# Changing an antibody Fv against a DUF429 domain-containing protein

Target sequence: MPLTFIGIDPETGQNGSPTAWVDSETRDIVVQSYTADEETRAECVRTTALGHAKGIPAHETVIRIPLRMVPMLREACDAAERAQL

Starting Fv: VH: QVQLQQSGPGLVKPSQTLSLTCGISGDSISTIGNSWNWLRQSPSRGLEWLGRTYYKSKWNNDYAVSMKSRITINPDTSRNQFSLQLNSVTPEDTAVYYCARKNVDPTGKSTEPEAVWGRGTLVTVSS VL: QSVLTQPPSASGTPGQRVTISCSGSSSNIGRTTVNWYQQVPGKPPKLLIYYSEFRASGVSDRFSGSKSGTSASLAISGLQSEDEADYYCEAYDNSLNAKVFGGGTKLTVL

Computed backbone of the complex, before any changes:
Amino acid sequence: MPLTFIGIDPETGQNGSPTAWVDSETRDIVVQSYTADEETRAECVRTTALGHAKGIPAHETVIRIPLRMVPMLREACDAAERAQL
Amino acid sequence: QVQLQQSGPGLVKPSQTLSLTCGISGDSISTIGNSWNWLRQSPSRGLEWLGRTYYKSKWNNDYAVSMKSRITINPDTSRNQFSLQLNSVTPEDTAVYYCARKNVDPTGKSTEPEAVWGRGTLVTVSS
Amino acid sequence: QSVLTQPPSASGTPGQRVTISCSGSSSNIGRTTVNWYQQVPGKPPKLLIYYSEFRASGVSDRFSGSKSGTSASLAISGLQSEDEADYYCEAYDNSLNAKVFGGGTKLTVL
């Protein structure tokens, strides 16, 4: 599964290395980023559509992508749309 | 309010060691999310980041590749200050040297990048 | 030689729009964001634009930043005499594991 490197957190080395890639086989965006804290997870649960307030499924998670990653995430979306499967 | 106070000699002879100190008031050098940086600025080379020290589980250092062989940045927690040592200086090391504090939230929540700069210290390397 | 390339000077008359370019590579601007600093003689640099496009607190909305590919641009609209200063771009470079700067652009308001 080859990943095409798109961009990395400009604050790399101090607080971790949030990173964005595009999976060249599926065109999925692969993101490494911060694990959401309990407050953020709770708010996600509270603001979910009606009938779905039972929490986050065990096979899913909530991540936080800092504002400083937004330009790279935008580039990842553009690259994913351009890629050929 | 975080303030940085730089000190050190303004004249250093070639082949000697440049040594500067940056004192910190209004914050602790050990606070998680802070990094303590040295930079320099000269007309010929412009602005250059030299390196940093920060506490995360232990004291960590990152140095610019071009500087790694000559540079040391040390924290002094008892005096709430950090230092720069640059060995084997030449006239090309003549510059205004800055210390700077940068803060990054360790939980990943975004804040405006905050950098507090010292006033700068002109260091001249000359015989 | 600075790692990022800026024009050494730029000029405009009051009220005009001026842009300052910053050229990098796939190891820096192409992979991360760009910050812009304003420096008045005798003072340390002051942050204007962070993460390529966001204005720092207290910075006029006449300043804007953008990034495309391996290049970035700072735009100043409604040019004023107090905009006369040196302007630097900055980015993280992954191959050097360091913050890198442009050589600076001296802006003159005619």

The site on this DUF429 domain-containing protein combined a largely polar loop (Pro10 to Ser17), a charged cluster (Asp37, Glu39 and Arg64) and a mostly hydrophobic surface, where the strand residue Ile8 joined the helical residues Leu67, Pro71 and Met72. At the start, the heavy chain engaged the loop and the cluster, while the light chain covered the hydrophobic surface.

Every structure here was computed, and every statement about binding comes from a prediction, not a measurement. Antibody residues are labelled heavy-chain or light-chain and numbered sequentially along each chain; their partners belong to the target unless stated otherwise.

## Light-chain Phe54→Tyr

Replacing light-chain Phe54 with tyrosine left computed binding about level. Both rings rested against target Leu67, so the added hydroxyl seemed to offer this CDR-L2 contact little. The starting Fv remained the working design, the best so far and the base for further changes.

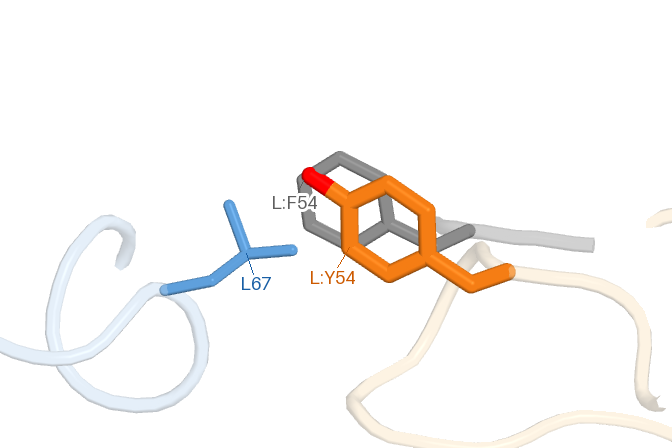
Light-chain Phe54→Tyr beside Leu67, with the old side chain gray, the new one orange and target residues blue. These views use one predicted model apiece and draw its polar contacts as dashes; the text counts only contacts that most of the models share.

## Heavy-chain Gly108→Arg

With arginine at heavy-chain 108, the design ranked worse and was set aside. The CDR-H3 glycine had grazed target Tyr34, Arg64 and Pro66, and the new complex could not be modelled reliably. The loop may have needed glycine's small size or backbone freedom.

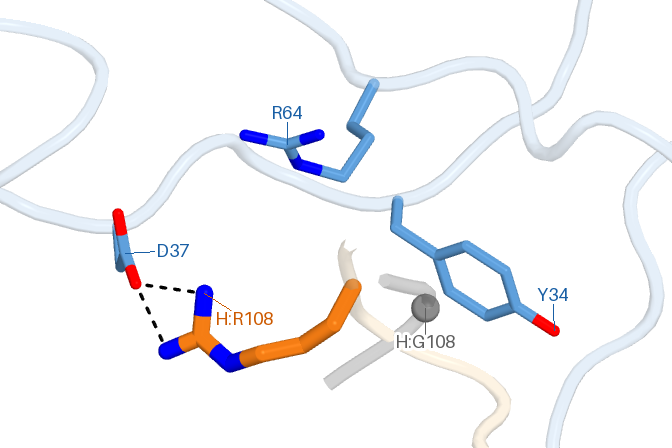
Heavy-chain Gly108→Arg with target Tyr34, Asp37 and Arg64.

## Heavy-chain Gly108→Arg and light-chain Glu53→Phe/Phe54→Ser

These changes together underperformed in silico and were dropped. The binding mode became uncertain. Besides repeating the unfavorable arginine, the design removed the light-chain Glu53 charge that had paired with Arg74 and the light-chain Phe54 ring that had covered Leu67, so the cost could not be apportioned.

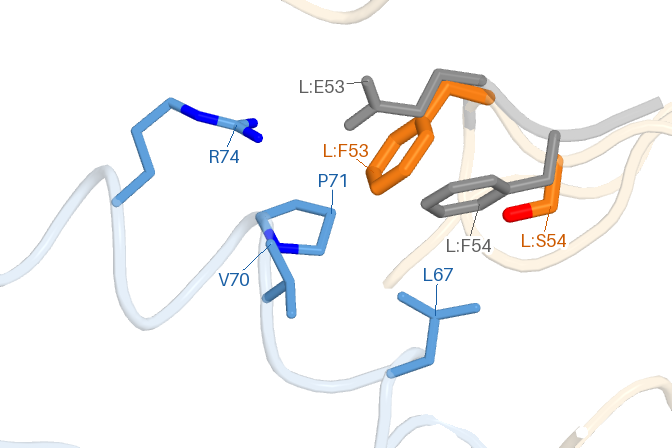
Light-chain Glu53→Phe/Phe54→Ser laid onto the earlier pose, with target Leu67, Val70, Pro71 and Arg74.

## Heavy-chain Asp105→Ile

Isoleucine in place of heavy-chain Asp105 was predicted to weaken binding and was not kept. The model found no dependable placement for the Fv. Since this CDR-H3 aspartate had only brushed target Asn15, its contacts did not explain the result.

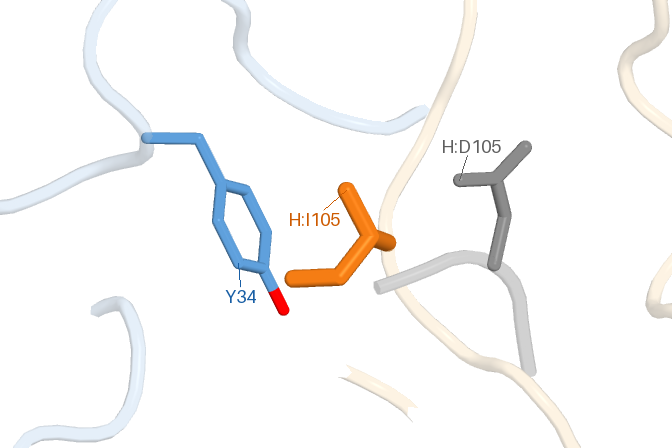
Heavy-chain Asp105→Ile with target Tyr34.

## Heavy-chain Lys56→Arg/Asp105→Ser and light-chain Arg31→Trp

Computed binding went down with this combination, which was discarded. Heavy-chain Lys56 had hydrogen-bonded to the Gln14 backbone, and light-chain Arg31 had lain against Phe5 while pairing backbones with Ile8. Bulkier replacements might have disturbed either contact, but the pose was unresolved and heavy-chain Asp105 had changed too.

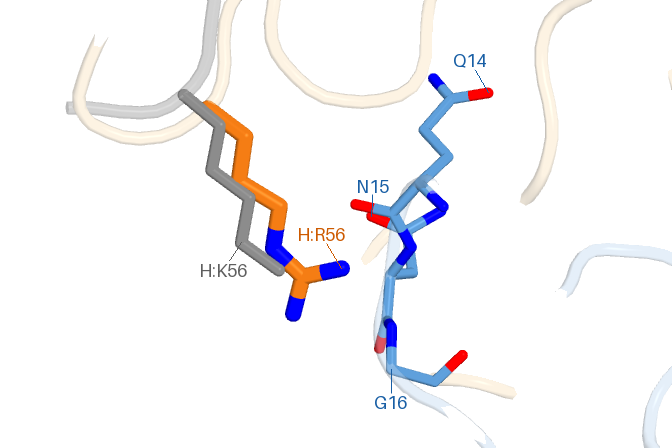
Heavy-chain Lys56→Arg laid onto the earlier pose, with target Gln14, Asn15 and Gly16.

## Heavy-chain Thr107→Val/Gly108→Leu and light-chain Gly30→Asn

This design ranked worse, leaving the starting Fv in place. The heavy-chain pair had sat at the fringe of Tyr34 and Arg64, and light-chain Gly30 at the fringe of Ile6 and Glu75. No reliable complex emerged. Losing heavy-chain Gly108 was again a plausible cause, though not an isolated one.

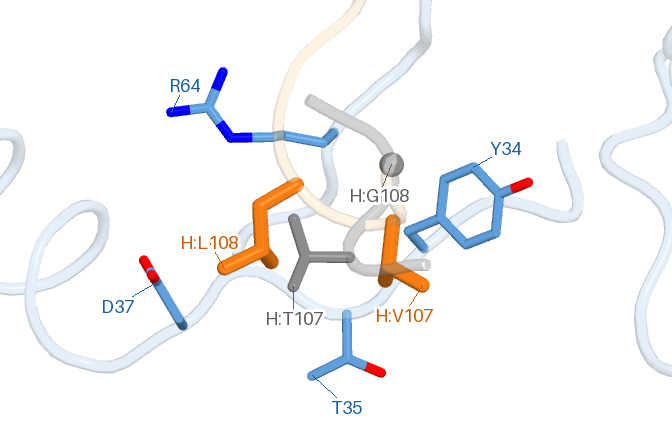
Heavy-chain Thr107→Val/Gly108→Leu with target Tyr34, Thr35, Asp37 and Arg64.

## Light-chain Asn94→Phe

Phenylalanine at light-chain 94 was predicted to strengthen binding, and this became the working design. The CDR-L3 asparagine had scarcely reached target Ile8, whereas the ring packed against Ile8, Pro10 and Met72. Covering these nonpolar side chains with a hydrophobic group probably explained the gain.

Other contacts shifted too. Heavy-chain Arg52 gained a hydrogen bond to the Pro10 backbone, while heavy-chain Tyr54 lost its hold on Gly13 and Gln14, and light-chain Thr32 left Pro10.

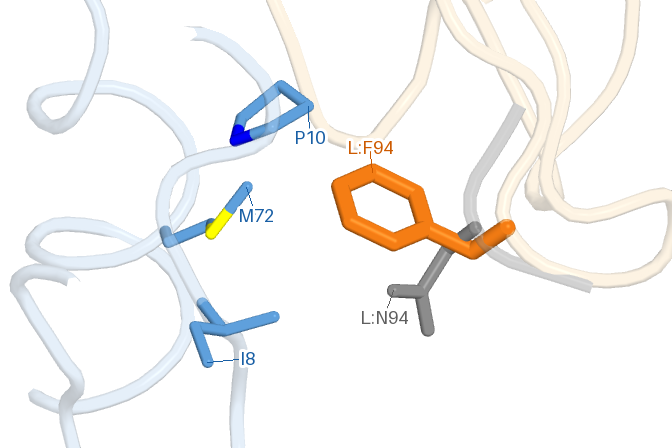
Light-chain Asn94→Phe with target Ile8, Pro10 and Met72, the old binder laid onto the new pose.

## Heavy-chain Arg52→Asn/Lys109→Asp and light-chain Tyr51→Gln

Computed binding fell sharply with these changes, and none was retained. Heavy-chain Lys109 had formed a salt bridge with Glu39, which an aspartate would be likely to repel. The heavy-chain Arg52 bond to Pro10 and the packing of light-chain Tyr51 on Arg68 were also at stake, and without a trustworthy pose the causes stayed entangled.

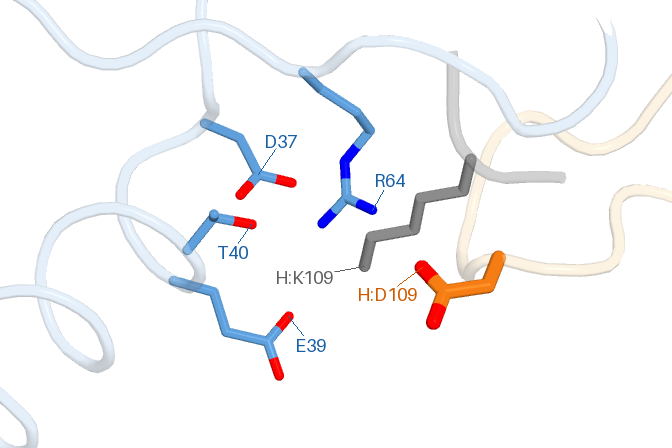
Heavy-chain Lys109→Asp laid onto the earlier pose, with target Asp37, Glu39, Thr40 and Arg64.

## Heavy-chain Lys109→Arg and light-chain Thr33→Val/Ser52→Asp

This combination outperformed the working design in silico and replaced it. Where the lysine had paired with Glu39, heavy-chain Arg109 bridged both Asp37 and Glu39 and hydrogen-bonded to Thr40, still lying against the like-charged Arg64. A broad guanidinium group can serve several acceptors at once, which may have suited this cluster.

Light-chain Val33 kept the threonine's contact with Arg68 but lost Pro71, and light-chain 52 made no lasting contact before or after. Heavy-chain Lys56 also gained a hydrogen bond to Ser17. The arginine was an attractive explanation, but it was not tested alone.

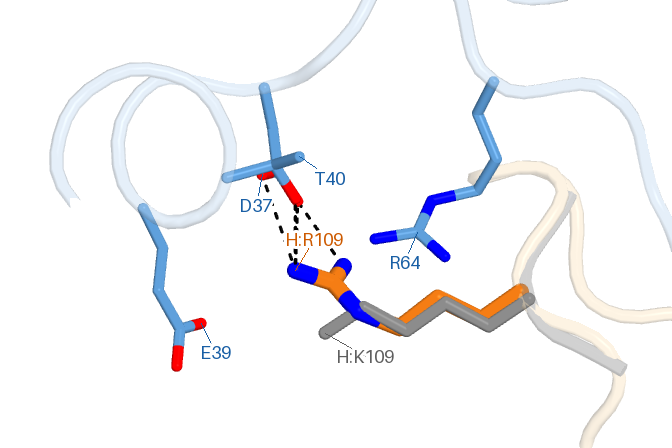
Heavy-chain Lys109→Arg with target Asp37, Glu39, Thr40 and Arg64.

## Heavy-chain Tyr54→Ser and light-chain Phe54→Trp/Phe94→Leu

The ranking hardly moved with these changes, so the working design stood. Heavy-chain Ser54 gave up the tyrosine's renewed contacts with Gly13 and Gln14, while light-chain Trp54 stayed on Leu67. Light-chain Leu94 packed against Gly7 instead of Pro10 and Met72. New packing on Glu11 by heavy-chain Lys102 and Val104 may have offset the losses.

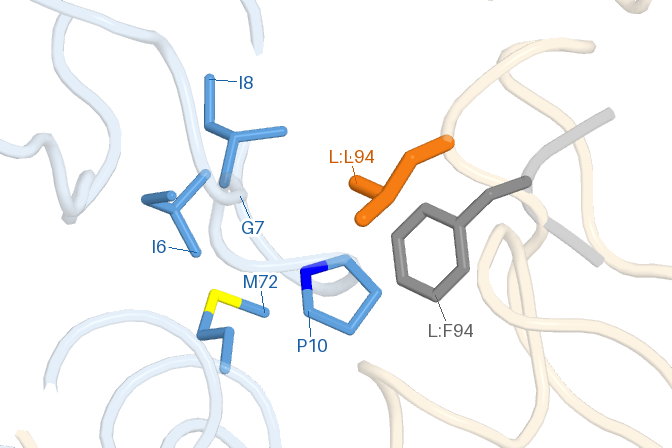
Light-chain Phe94→Leu with target Ile6, Gly7, Ile8, Pro10 and Met72.

## Heavy-chain Ser110→Asp and light-chain Tyr51→Arg/Lys99→Arg

Together these changes ranked far worse and were rejected. Heavy-chain Ser110 had hydrogen-bonded to the Leu67 backbone, a bond that aspartate might not preserve. Light-chain Arg51 introduced positive charge where tyrosine had skirted Arg68, and light-chain Lys99 had been a salt-bridge partner of Glu11. The predicted complex was too uncertain to show which mattered.

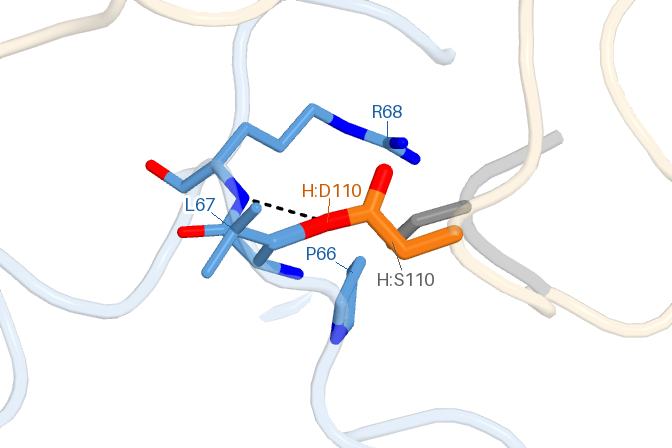
Heavy-chain Ser110→Asp with target Pro66, Leu67 and Arg68.

## Heavy-chain Lys56→Asp/Arg109→Glu/Ser110→Val

These heavy-chain changes were expected to hurt greatly and were not adopted. Lys56 had hydrogen-bonded to the backbone of target Thr12, Asn15 and Gly16, as well as to Ser17. Aspartate could not donate such bonds, glutamate at heavy-chain 109 would face the acidic Asp37 and Glu39, and valine lacked the serine hydroxyl. Any of these might explain why no clear binding mode remained.

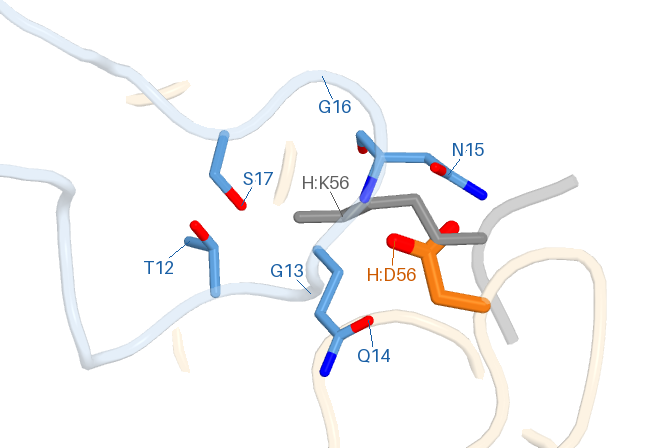
Heavy-chain Lys56→Asp with the target loop from Thr12 to Ser17.

## Heavy-chain Lys56→Leu

Leucine at heavy-chain 56 ranked far worse on its own, so the lysine stayed. The leucine merely grazed Thr12 and Asn15, and the hydrogen bonds from this CDR-H2 position were gone. The target loop apparently favored lysine's slender reach and terminal ammonium group, which can donate to several backbone carbonyls.

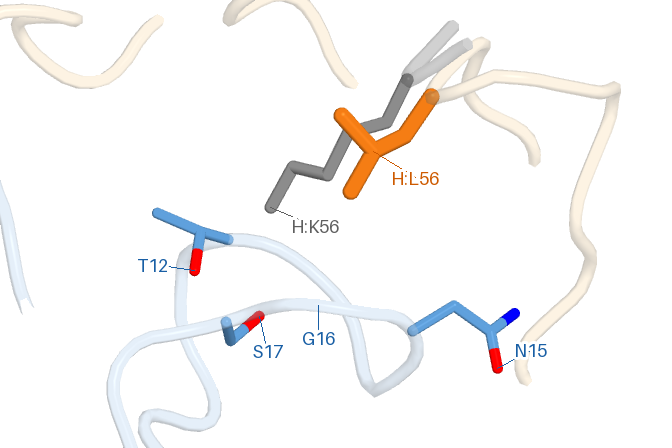
Heavy-chain Lys56→Leu with target Thr12, Asn15, Gly16 and Ser17.

## Light-chain Arg31→Asp

Aspartate at light-chain 31 was predicted to weaken binding greatly and was discarded. In the working design, this CDR-L1 arginine hydrogen-bonded to the Ile6 backbone and formed a salt bridge with Glu75. The new pose was unreliable, but a short acidic side chain would probably lose both interactions and repel Glu75.

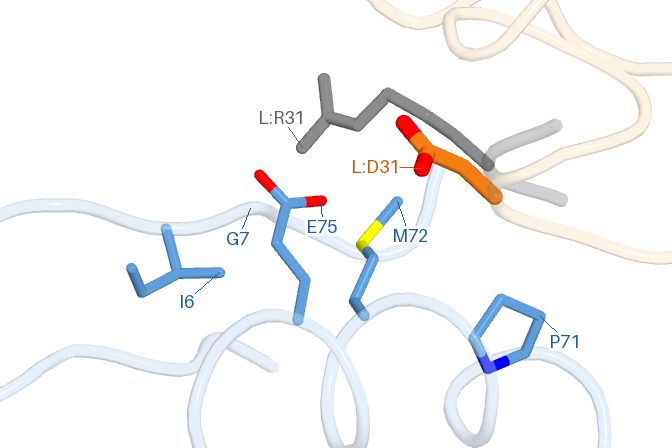
Light-chain Arg31→Asp laid onto the earlier pose, with target Ile6, Gly7, Pro71, Met72 and Glu75.

## Light-chain Arg31→Lys/Tyr51→Arg/Tyr92→Phe

This design underperformed badly in silico and was dropped. The model could not settle on a complex, although light-chain Lys31 preserved the charge near Glu75 and light-chain Phe92 kept a ring at the position contacting Pro10. Light-chain Arg51, possibly repelled by target Arg68, was again a suspect, but the conservative changes could not be cleared.

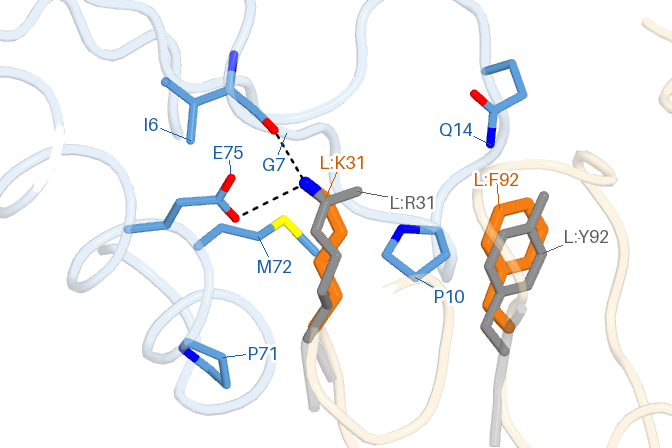
Light-chain Arg31→Lys/Tyr92→Phe with target residues including Ile6, Pro10 and Glu75.

## Heavy-chain Pro106→Thr and light-chain Gly30→Val/Phe54→Tyr

Computed binding went up with these changes, and all entered the working design. Heavy-chain Thr106 lightly touched Thr12 as well as Tyr34, light-chain Val30 just reached Pro71, and light-chain Tyr54, earlier neutral alone, stayed on Leu67.

These small differences did not readily explain the gain, though replacing a proline and a glycine may have reshaped their loops. Heavy-chain Lys56 shifted its contacts toward Gln14, while light-chain Arg31 lost its Glu75 salt bridge and light-chain Phe94 left Pro10.

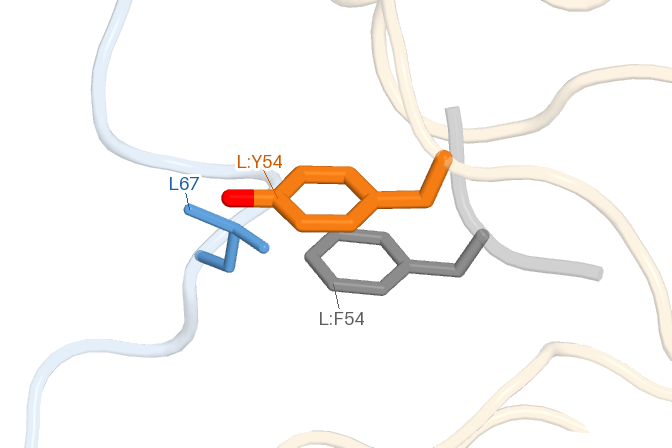
Light-chain Phe54→Tyr with target Leu67.

## Heavy-chain Lys58→Gln/Asn103→Tyr/Thr107→Ser

These heavy-chain changes ranked worse and were not carried forward. Gln58 lost the lysine's faint contact with target Asn15, position 103 still made no stable contact, and Ser107 stayed peripheral. Heavy-chain Lys56 traded its Gln14 contacts for others on Asn15 and Gly16, so any explanation was probably indirect.

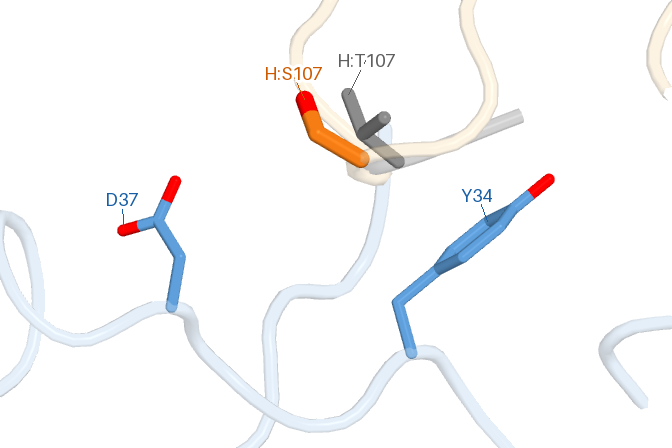
Heavy-chain Thr107→Ser with target Tyr34 and Asp37.

## Heavy-chain Lys102→Tyr/Asp105→Ile/Gly108→Val

With these CDR-H3 changes, computed binding dropped steeply, and the working design was retained. Heavy-chain Lys102 had paired with Glu11, and heavy-chain Asp105 by now formed a salt bridge with Arg68. Both charges were removed, along with the glycine whose backbone hydrogen-bonded to Arg64. No credible pose remained to separate these likely costs.

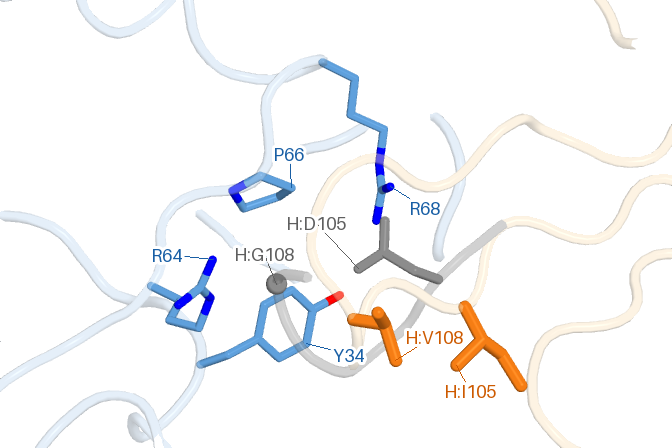
Heavy-chain Asp105→Ile/Gly108→Val laid onto the earlier pose, with target Tyr34, Arg64, Pro66 and Arg68.

## The resulting design

The best design overall carried heavy-chain Pro106→Thr/Lys109→Arg and light-chain Gly30→Val/Thr33→Val/Ser52→Asp/Phe54→Tyr/Asn94→Phe. It ranked far better than the starting Fv, and its interface was predicted with moderate confidence.

Final Fv: VH: QVQLQQSGPGLVKPSQTLSLTCGISGDSISTIGNSWNWLRQSPSRGLEWLGRTYYKSKWNNDYAVSMKSRITINPDTSRNQFSLQLNSVTPEDTAVYYCARKNVDTTGRSTEPEAVWGRGTLVTVSS VL: QSVLTQPPSASGTPGQRVTISCSGSSSNIVRTVVNWYQQVPGKPPKLLIYYDEYRASGVSDRFSGSKSGTSASLAISGLQSEDEADYYCEAYDFSLNAKVFGGGTKLTVL

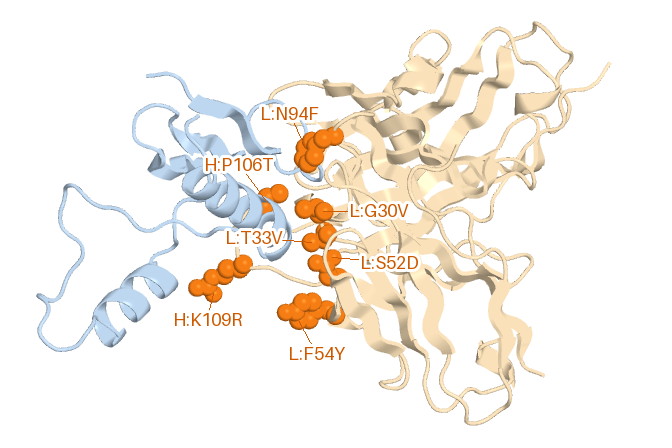
The whole final complex, with the target pale blue, the binder pale orange and side chains that differ from the start as orange spheres.

## What the predictions favored for this target

On the polar loop, the predictions favored hydrogen-bond donors, above all heavy-chain Lys56, with heavy-chain Arg52 bonding to the Pro10 backbone. On the hydrophobic surface, they favored a nonpolar side chain at light-chain 94, where phenylalanine covered Ile8 and Met72 and gave the only gain traced to a single change. Leucine was tolerated there in one combination, and several aromatic rings served at light-chain 54 against Leu67.

The best model also matched the target's charges: heavy-chain Arg109 faced Asp37 and Glu39, heavy-chain Lys102 and light-chain Lys99 faced Glu11, and heavy-chain Asp105 faced Arg68. Light-chain Arg31 and heavy-chain Ser110 bonded to the backbone at Ile6 and Leu67, respectively.

The clearest changes to avoid, each predicted to hurt alone, were heavy-chain Lys56→Leu, Asp105→Ile and Gly108→Arg, and light-chain Arg31→Asp. On the weaker evidence of combined changes, the predictions also disfavored other replacements of heavy-chain Gly108, acids at heavy-chain 109 and arginine at light-chain 51.